Side-chain edits in a minibinder against a Streptomyces HxlR family regulator

The target is an HxlR family transcriptional regulator from Streptomyces.

Target sequence: MGCTRVLDMNTCGVTAAITVIDGKWKTSLLWLLEAGPQRPGELRRQLPGLSEKVLTEALRAMEADGLVHREVHDVLPLKTVYSLTAFGRELSELLAPLSDWGHRHMEKQAAS

Starting binder sequence: SNNFEERFLNMGMNKFREQGTDMGDVAAVLRTLREITEEGLEELDKMDLSLQEAAEAFSVMATFTFTVMFYANKLQKARQ

Folding the sequences together gives this model.
Amino acid sequence: MGCTRVLDMNTCGVTAAITVIDGKWKTSLLWLLEAGPQRPGELRRQLPGLSEKVLTEALRAMEADGLVHREVHDVLPLKTVYSLTAFGRELSELLAPLSDWGHRHMEKQAAS
Amino acid sequence: SNNFEERFLNMGMNKFREQGTDMGDVAAVLRTLREITEEGLEELDKMDLSLQEAAEAFSVMATFTFTVMFYANKLQKARQ
Repeated sequence: MGCTRVLDMNTCGVTAAITVIDGKWKTSLLWLLEAGPQRPGELRRQLPGLSEKVLTEALRAMEADGLVHREVHDVLPLKTVYSLTAFGRELSELLAPLSDWGHRHMEKQAAS
Repeated sequence: SNNFEERFLNMGMNKFREQGTDMGDVAAVLRTLREITEEGLEELDKMDLSLQEAAEAFSVMATFTFTVMFYANKLQKARQ
């Protein structure tokens, strides 16, 4: 079950639209964080094509929007961990049916 | 296109209006959004969509959901 939903979202062709970058990565990050708190490096390794800069910008925007909680453990070296807030988890669960529908539609197109 | 975007956005806004959803109450907004998403998916299941049309419909629903949630979260924070 690991990253199958993330990979399928990336392969659905959802995003030629540039504005979806902001939504696309946020959705993927929400789903990855459902598994628990993660460091940015762990998230990046699971999302090929996502630069460190774009990841940081997305995570900080999600923090500002109340979707994730950012915890900094040590001053040096800096270790940052992100986790879902209750609000972020609710949003992730709300979007799950859309992801399921996208997967079913992709399977229908491949079968025809 | 089948103008799904216009119909979905109108249905979504009407749902918020009909239920009198307090936009500053994120929990209430989430409940209304769940209904909107379910109705949108039910409509999509009745349509014979190309891959591109399906991607566009998904984008519309996801964008609406994120936008409304961000707006509601900002309003709720402003009350605190």

None of these binders has been made or assayed, and all structures and binding effects are computed predictions.

The starting binder serves as the baseline until a mutant improves on it. The first edit is alanine 54 to glutamine, in binder helix 3, where the alanine lies against target Trp101 and His105. The mutant is a poorer predicted binder. It cannot be placed reliably on the target, perhaps because glutamine needs more room than the two rings leave.

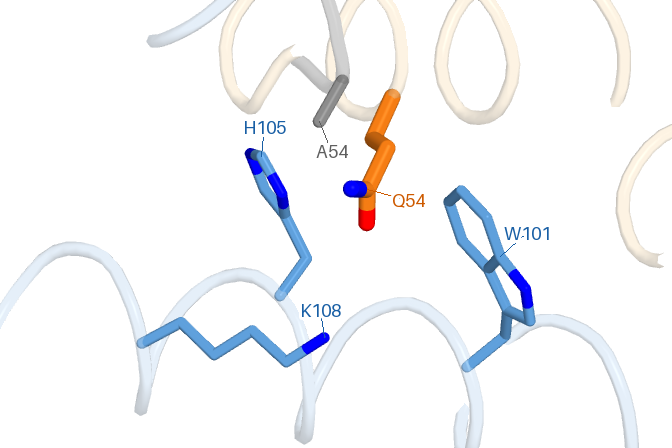
Alanine 54 (gray) to glutamine (orange), with target Trp101, His105 and Lys108 in blue. Here and below, any dashes link polar atoms that lie close in one sampled model; a bond that most other predictions lack is treated as absent in the text.

Asparagine 73 to histidine replaces a helix 3 residue that hydrogen-bonds to the backbone of target Asp65 and touches Phe87. Predicted binding is about the same, and the baseline stays. The binder shifts, with its His73 keeping the Phe87 contact and its Val26 losing it. The hydrogen bond also disappears, which suggests that it contributes little.

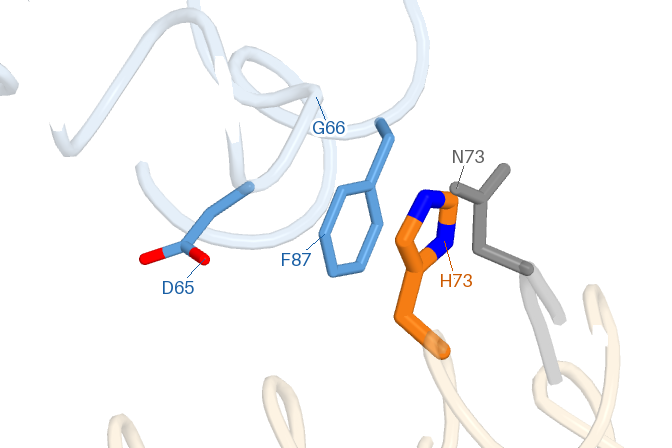
Asparagine 73 to histidine, with target Asp65, Gly66 and Phe87.

In helix 2, leucine 33 to lysine alters a side chain resting on target Leu94. This mutant comes out behind in the prediction. Its placement is uncertain, but a charge is probably ill suited to such a nonpolar neighbor.

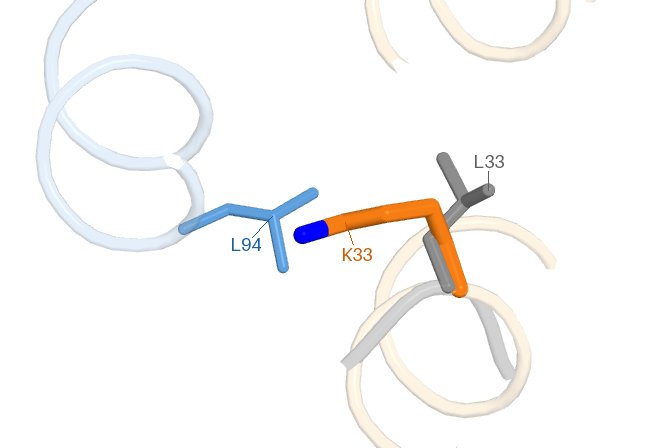
Leucine 33 to lysine, overlaid on the baseline pose, with target Leu94.

Aspartate 45 to threonine changes a helix 2 residue that forms a hydrogen bond with target Trp101 and a salt bridge with Arg104. The edit is expected to hurt. No dependable complex emerges, though the neutral, shorter-reaching threonine is plausibly a poor substitute for the carboxylate.

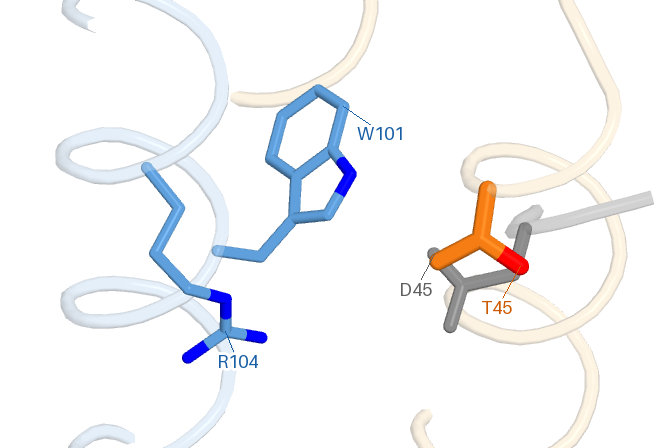
Aspartate 45 to threonine, with target Trp101 and Arg104.

Leucine 41 to tryptophan enlarges a helix 2 side chain nestled among target Pro97, Leu98 and Trp101. The mutant is predicted to bind more weakly. Its contacts are unresolved, and the indole may be too large for the space leucine fills.

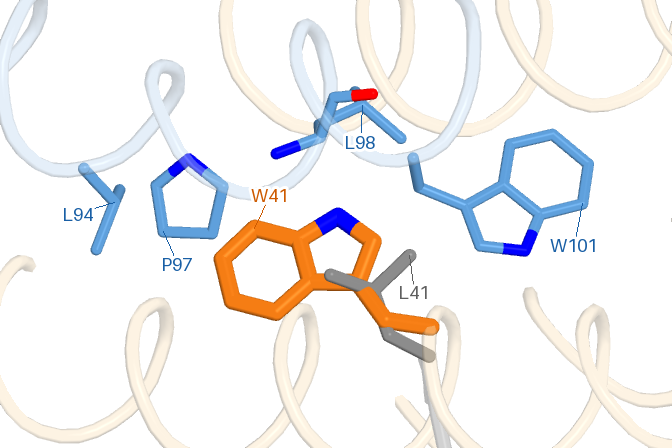
Leucine 41 to tryptophan, with target Leu94, Pro97, Leu98 and Trp101.

Phenylalanine 66 to proline and phenylalanine 70 to histidine come together in helix 3. The former ring contacts target Leu91 and Leu95, and the latter Asp65. The prediction is essentially unchanged, and neither edit is kept. In a shifted pose, binder Pro66 only grazes target Thr27 and Leu91, while His70 hydrogen-bonds to target Asp65. Binder Phe58 gains target Trp31 and Trp101, but other contacts go, including the salt bridge to Arg104. Gains and losses may cancel.

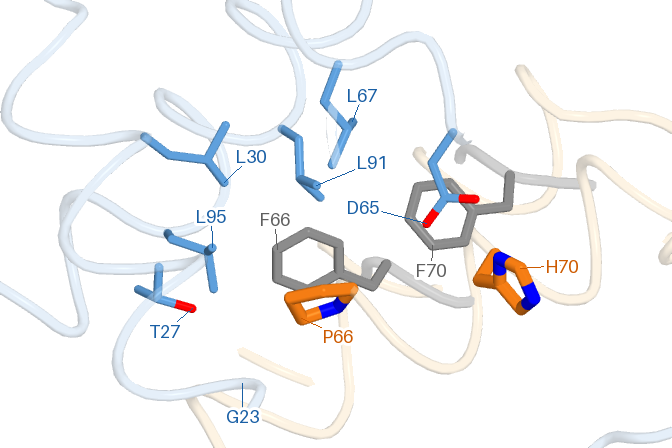
Phenylalanine 66 to proline and phenylalanine 70 to histidine, with target residues including Thr27, Asp65, Leu91 and Leu95.

Phenylalanine 70 to leucine, on its own, replaces the ring lying against target Asp65. This mutant is a far better predicted binder and becomes the baseline. Leu70 retains that contact and adds target Leu67 and Phe87, while binder Phe58 reaches target Trp31. The branched side chain seems to fit this nonpolar patch better than a flat ring.

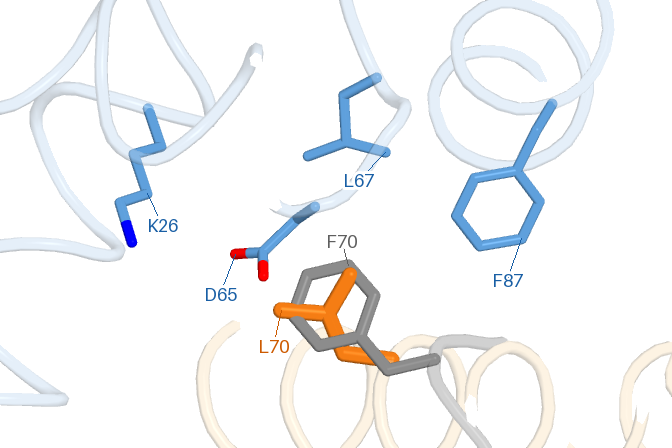
Phenylalanine 70 to leucine, with target Lys26, Asp65, Leu67 and Phe87.

Methionine 69 to phenylalanine affects the adjacent residue, which now spans target Phe87, Leu91 and Leu94. A weaker binder is expected. The pose moves and the ring misses Leu94, although binder Leu30 picks it up. Methionine's flexibility probably helps it reach along the target helix.

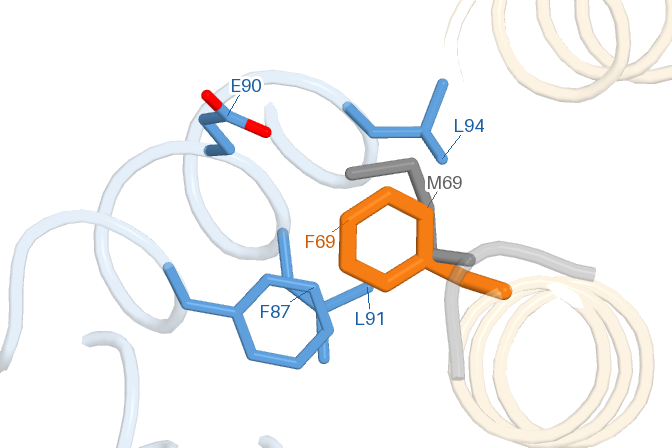
Methionine 69 to phenylalanine, with target Phe87, Glu90, Leu91 and Leu94.

Leucine 49 to glutamate falls in the loop between binder helices 2 and 3. The leucine leans on target Trp101, and its backbone hydrogen-bonds to His105 and Gln109. The prediction puts this mutant behind. With the binder repositioned, Glu49 touches only target His105 and both hydrogen bonds are gone, so a charge here may unseat the loop.

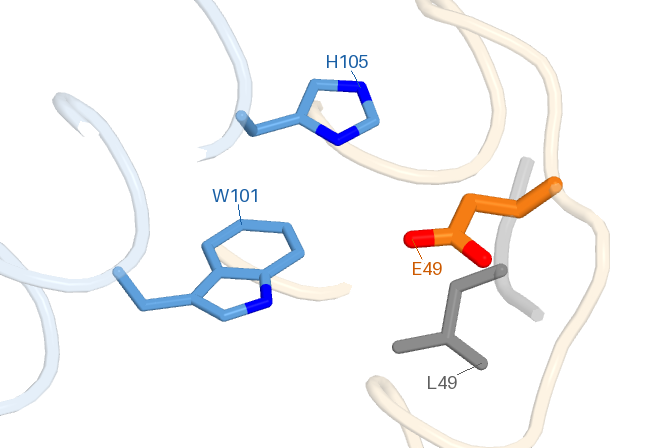
Leucine 49 to glutamate, with target Trp101 and His105.

The next mutant pairs leucine 49 to phenylalanine with asparagine 73 to leucine. The original leucine makes the loop contacts just described, and the asparagine touches target Phe87. Together the edits are expected to hurt greatly. The binder has no trustworthy placement, so contacts cannot explain the loss or assign it to either edit.

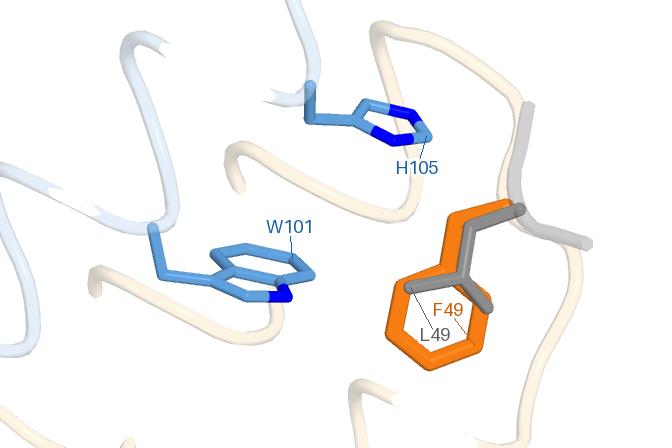
Leucine 49 to phenylalanine, with target Trp101 and His105.

Threonine 37 to isoleucine changes a helix 2 residue in contact with target Leu98. The mutant is predicted to bind more tightly, and the edit joins Leu70 in the baseline. Ile37 lies against target Leu94 instead, and binder Leu51 gains target Gln109. A compact, fully nonpolar side chain likely suits this leucine-rich surface better than one bearing a hydroxyl.

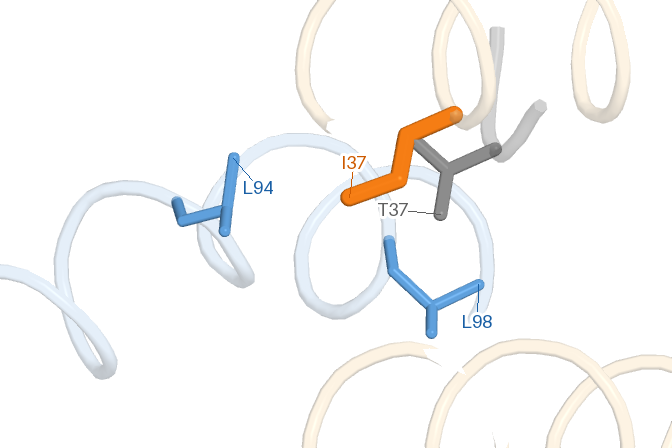
Threonine 37 to isoleucine, with target Leu94 and Leu98.

Isoleucine 37 to tryptophan is combined with phenylalanine 58 to methionine. The isoleucine touches target Leu94, and the phenylalanine, in helix 3, touches Thr27 and Leu98. The result is a much poorer predicted binder. Trp37 meets target Leu95 and Leu98, and Met58 meets target Leu98, Trp101 and Gly102. Binder Leu41 and Met61 lose Leu98, and binder Leu51 loses target Met106. The new side chains may displace their neighbors, though their separate effects are unknown.

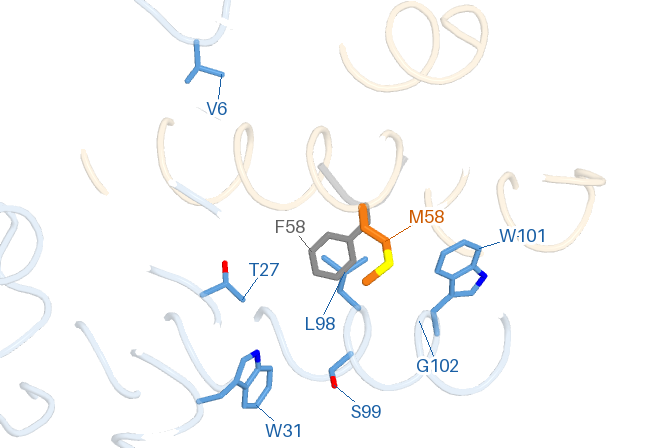
Phenylalanine 58 to methionine, with target residues including Thr27, Leu98, Trp101 and Gly102.

Leucine 51 to valine and asparagine 73 to tyrosine lie toward opposite ends of helix 3. The leucine contacts target Met106 and Gln109, and the asparagine Phe87. This pair comes out behind in the prediction. The binder shifts, its Tyr73 stays on Phe87, and its Val51 keeps only Gln109. The shorter reach of valine could be responsible, but so could the bulk of tyrosine.

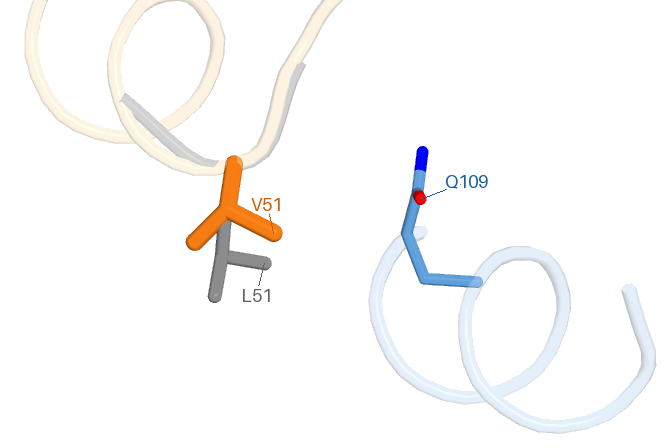
Leucine 51 to valine, with target Gln109 and the baseline binder overlaid on the new pose.

Leucine 33 to arginine accompanies threonine 65 to valine. Both original residues touch target Leu94, and the threonine, in helix 3, also reaches Leu95. The mutant is predicted to bind far more weakly. Its pose is unreliable and the edits cannot be separated, but the earlier lysine result makes a charge at position 33 a likely contributor.

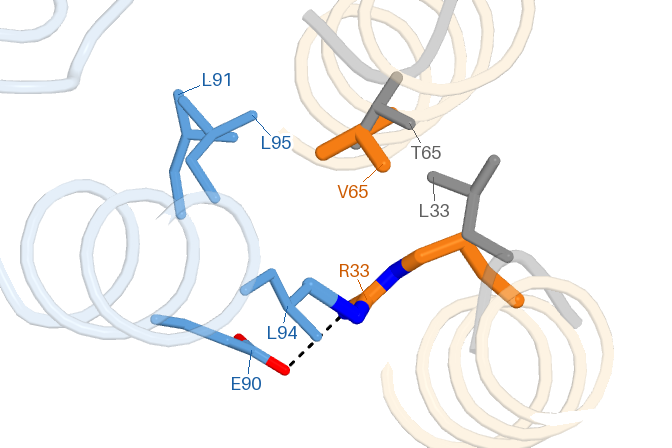
Threonine 65 to valine and leucine 33 to arginine, with target Glu90, Leu91, Leu94 and Leu95.

Leucine 51 to tyrosine puts a ring at the position touching target Met106 and Gln109. The edit is expected neither to help nor to hurt, and is not retained. Tyr51 preserves both contacts and binder Thr67 gains target Val6, so the site apparently accepts a larger residue without rewarding it.

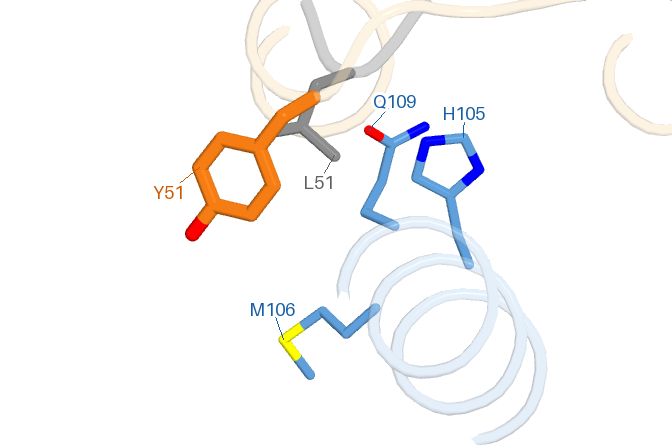
Leucine 51 to tyrosine, with target His105, Met106 and Gln109.

Leucine 51 to phenylalanine is paired with lysine 74 to arginine, also in helix 3. The leucine rests on target Met106 and Gln109, while the lysine only brushes Asp65. Predicted binding hardly changes, and the baseline stays. The pose shifts and both new side chains merely skim those partners, suggesting that close contact there is dispensable.

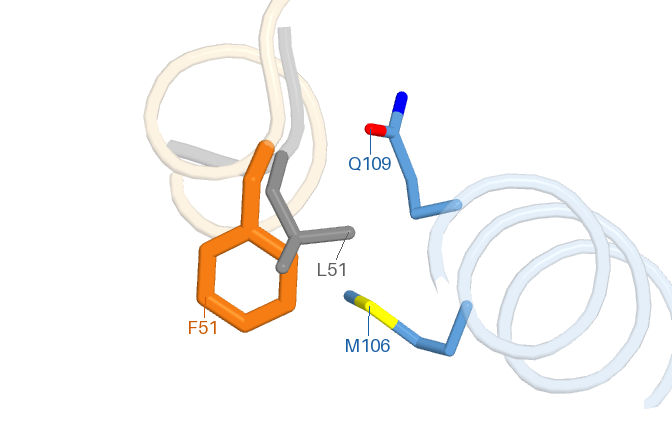
Leucine 51 to phenylalanine, with target Met106 and Gln109 and the baseline binder overlaid on the new pose.

Phenylalanine 58 to leucine and alanine 62 to lysine sit a turn apart in helix 3. The ring contacts target Thr27 and Leu98, and the alanine grazes both, along with Leu95. This mutant comes out ahead in the prediction, and both edits enter the baseline. In a shifted pose, Leu58 meets target Leu98 and Trp101, and Lys62 lies on Leu98, probably through its hydrocarbon stem. Binder Arg34 gains target Leu94 and binder Ile37 gains Leu98, while binder Leu49 loses Trp101. Closer packing around Leu98 may explain the gain, but neither edit can be credited alone.

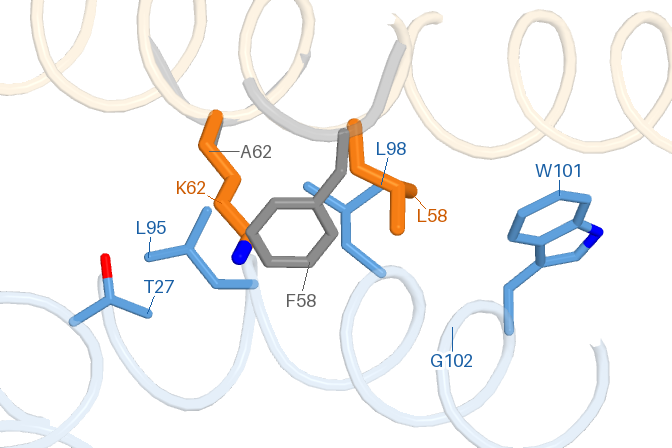
Phenylalanine 58 to leucine and alanine 62 to lysine, with target Thr27, Leu95, Leu98 and Trp101 and the baseline binder overlaid on the new pose.

Threonine 67 to asparagine changes a helix 3 residue that scarcely reaches target Ala17 and Ile21. The mutant comes out level in the prediction and is not kept. Asn67 touches target Ala17 and hydrogen-bonds to the backbone of Ala17 and Val20, while binder Met23 and Tyr71 also gain contacts. These additions leave the unchanged outcome unexplained.

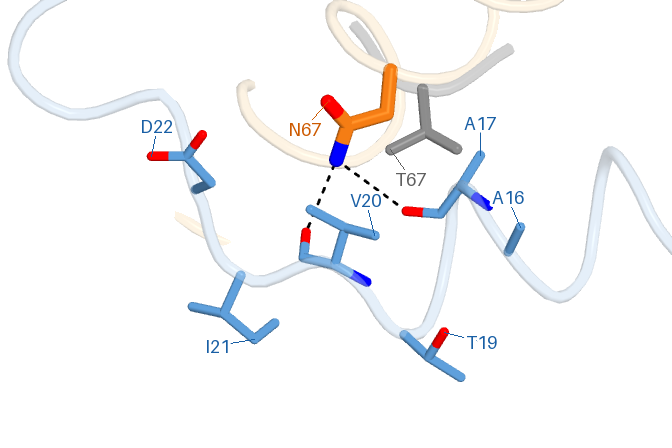
Threonine 67 to asparagine, with target residues including Ala17, Val20 and Ile21.

The best design overall carries threonine 37 to isoleucine, phenylalanine 58 to leucine, alanine 62 to lysine and phenylalanine 70 to leucine. It is a far better predicted binder than the start, and its interface is modelled with confidence.

Final binder sequence: SNNFEERFLNMGMNKFREQGTDMGDVAAVLRTLREIIEEGLEELDKMDLSLQEAAEALSVMKTFTFTVMLYANKLQKARQ

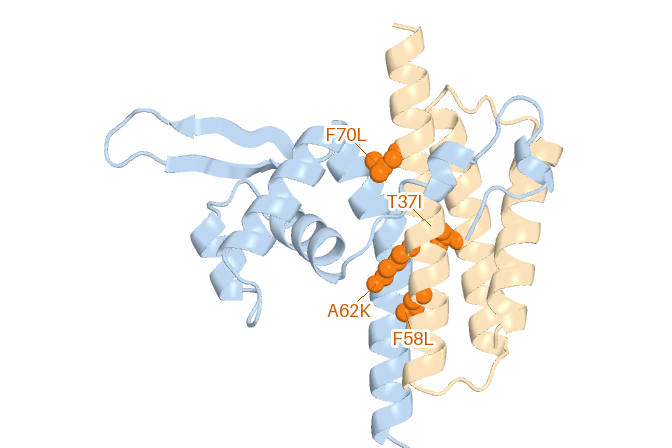
The final complex, with the target in pale blue, the binder in pale orange and the side chains that differ from the start as orange spheres.

Against this target, the predictions favor two binder helices covering the nonpolar stripe from target Phe87 through Leu94 and Leu98 to Trp101. Medium-sized aliphatic residues carry much of the interface: binder Leu33 and Ile37 on Leu94, binder Leu41 and Leu58 on Leu98 and Trp101, and binder Met69 and Leu70 around Phe87. Leu58 is supported only in combination with Lys62. Near target Trp101 and His105, the predictions prefer a binder with a small residue at 54, aspartate at 45 to accept a hydrogen bond, and leucine at 49 with its backbone hydrogen bonds intact. Binder position 51 tolerates leucine or an aromatic ring.

The predictions disfavor charge at binder positions 33 and 49 and large rings at 41 and 69, and possibly at 37. Added hydrogen bonds at the edge of the interface bring no evident predicted benefit, whereas the gains accompany a better nonpolar fit.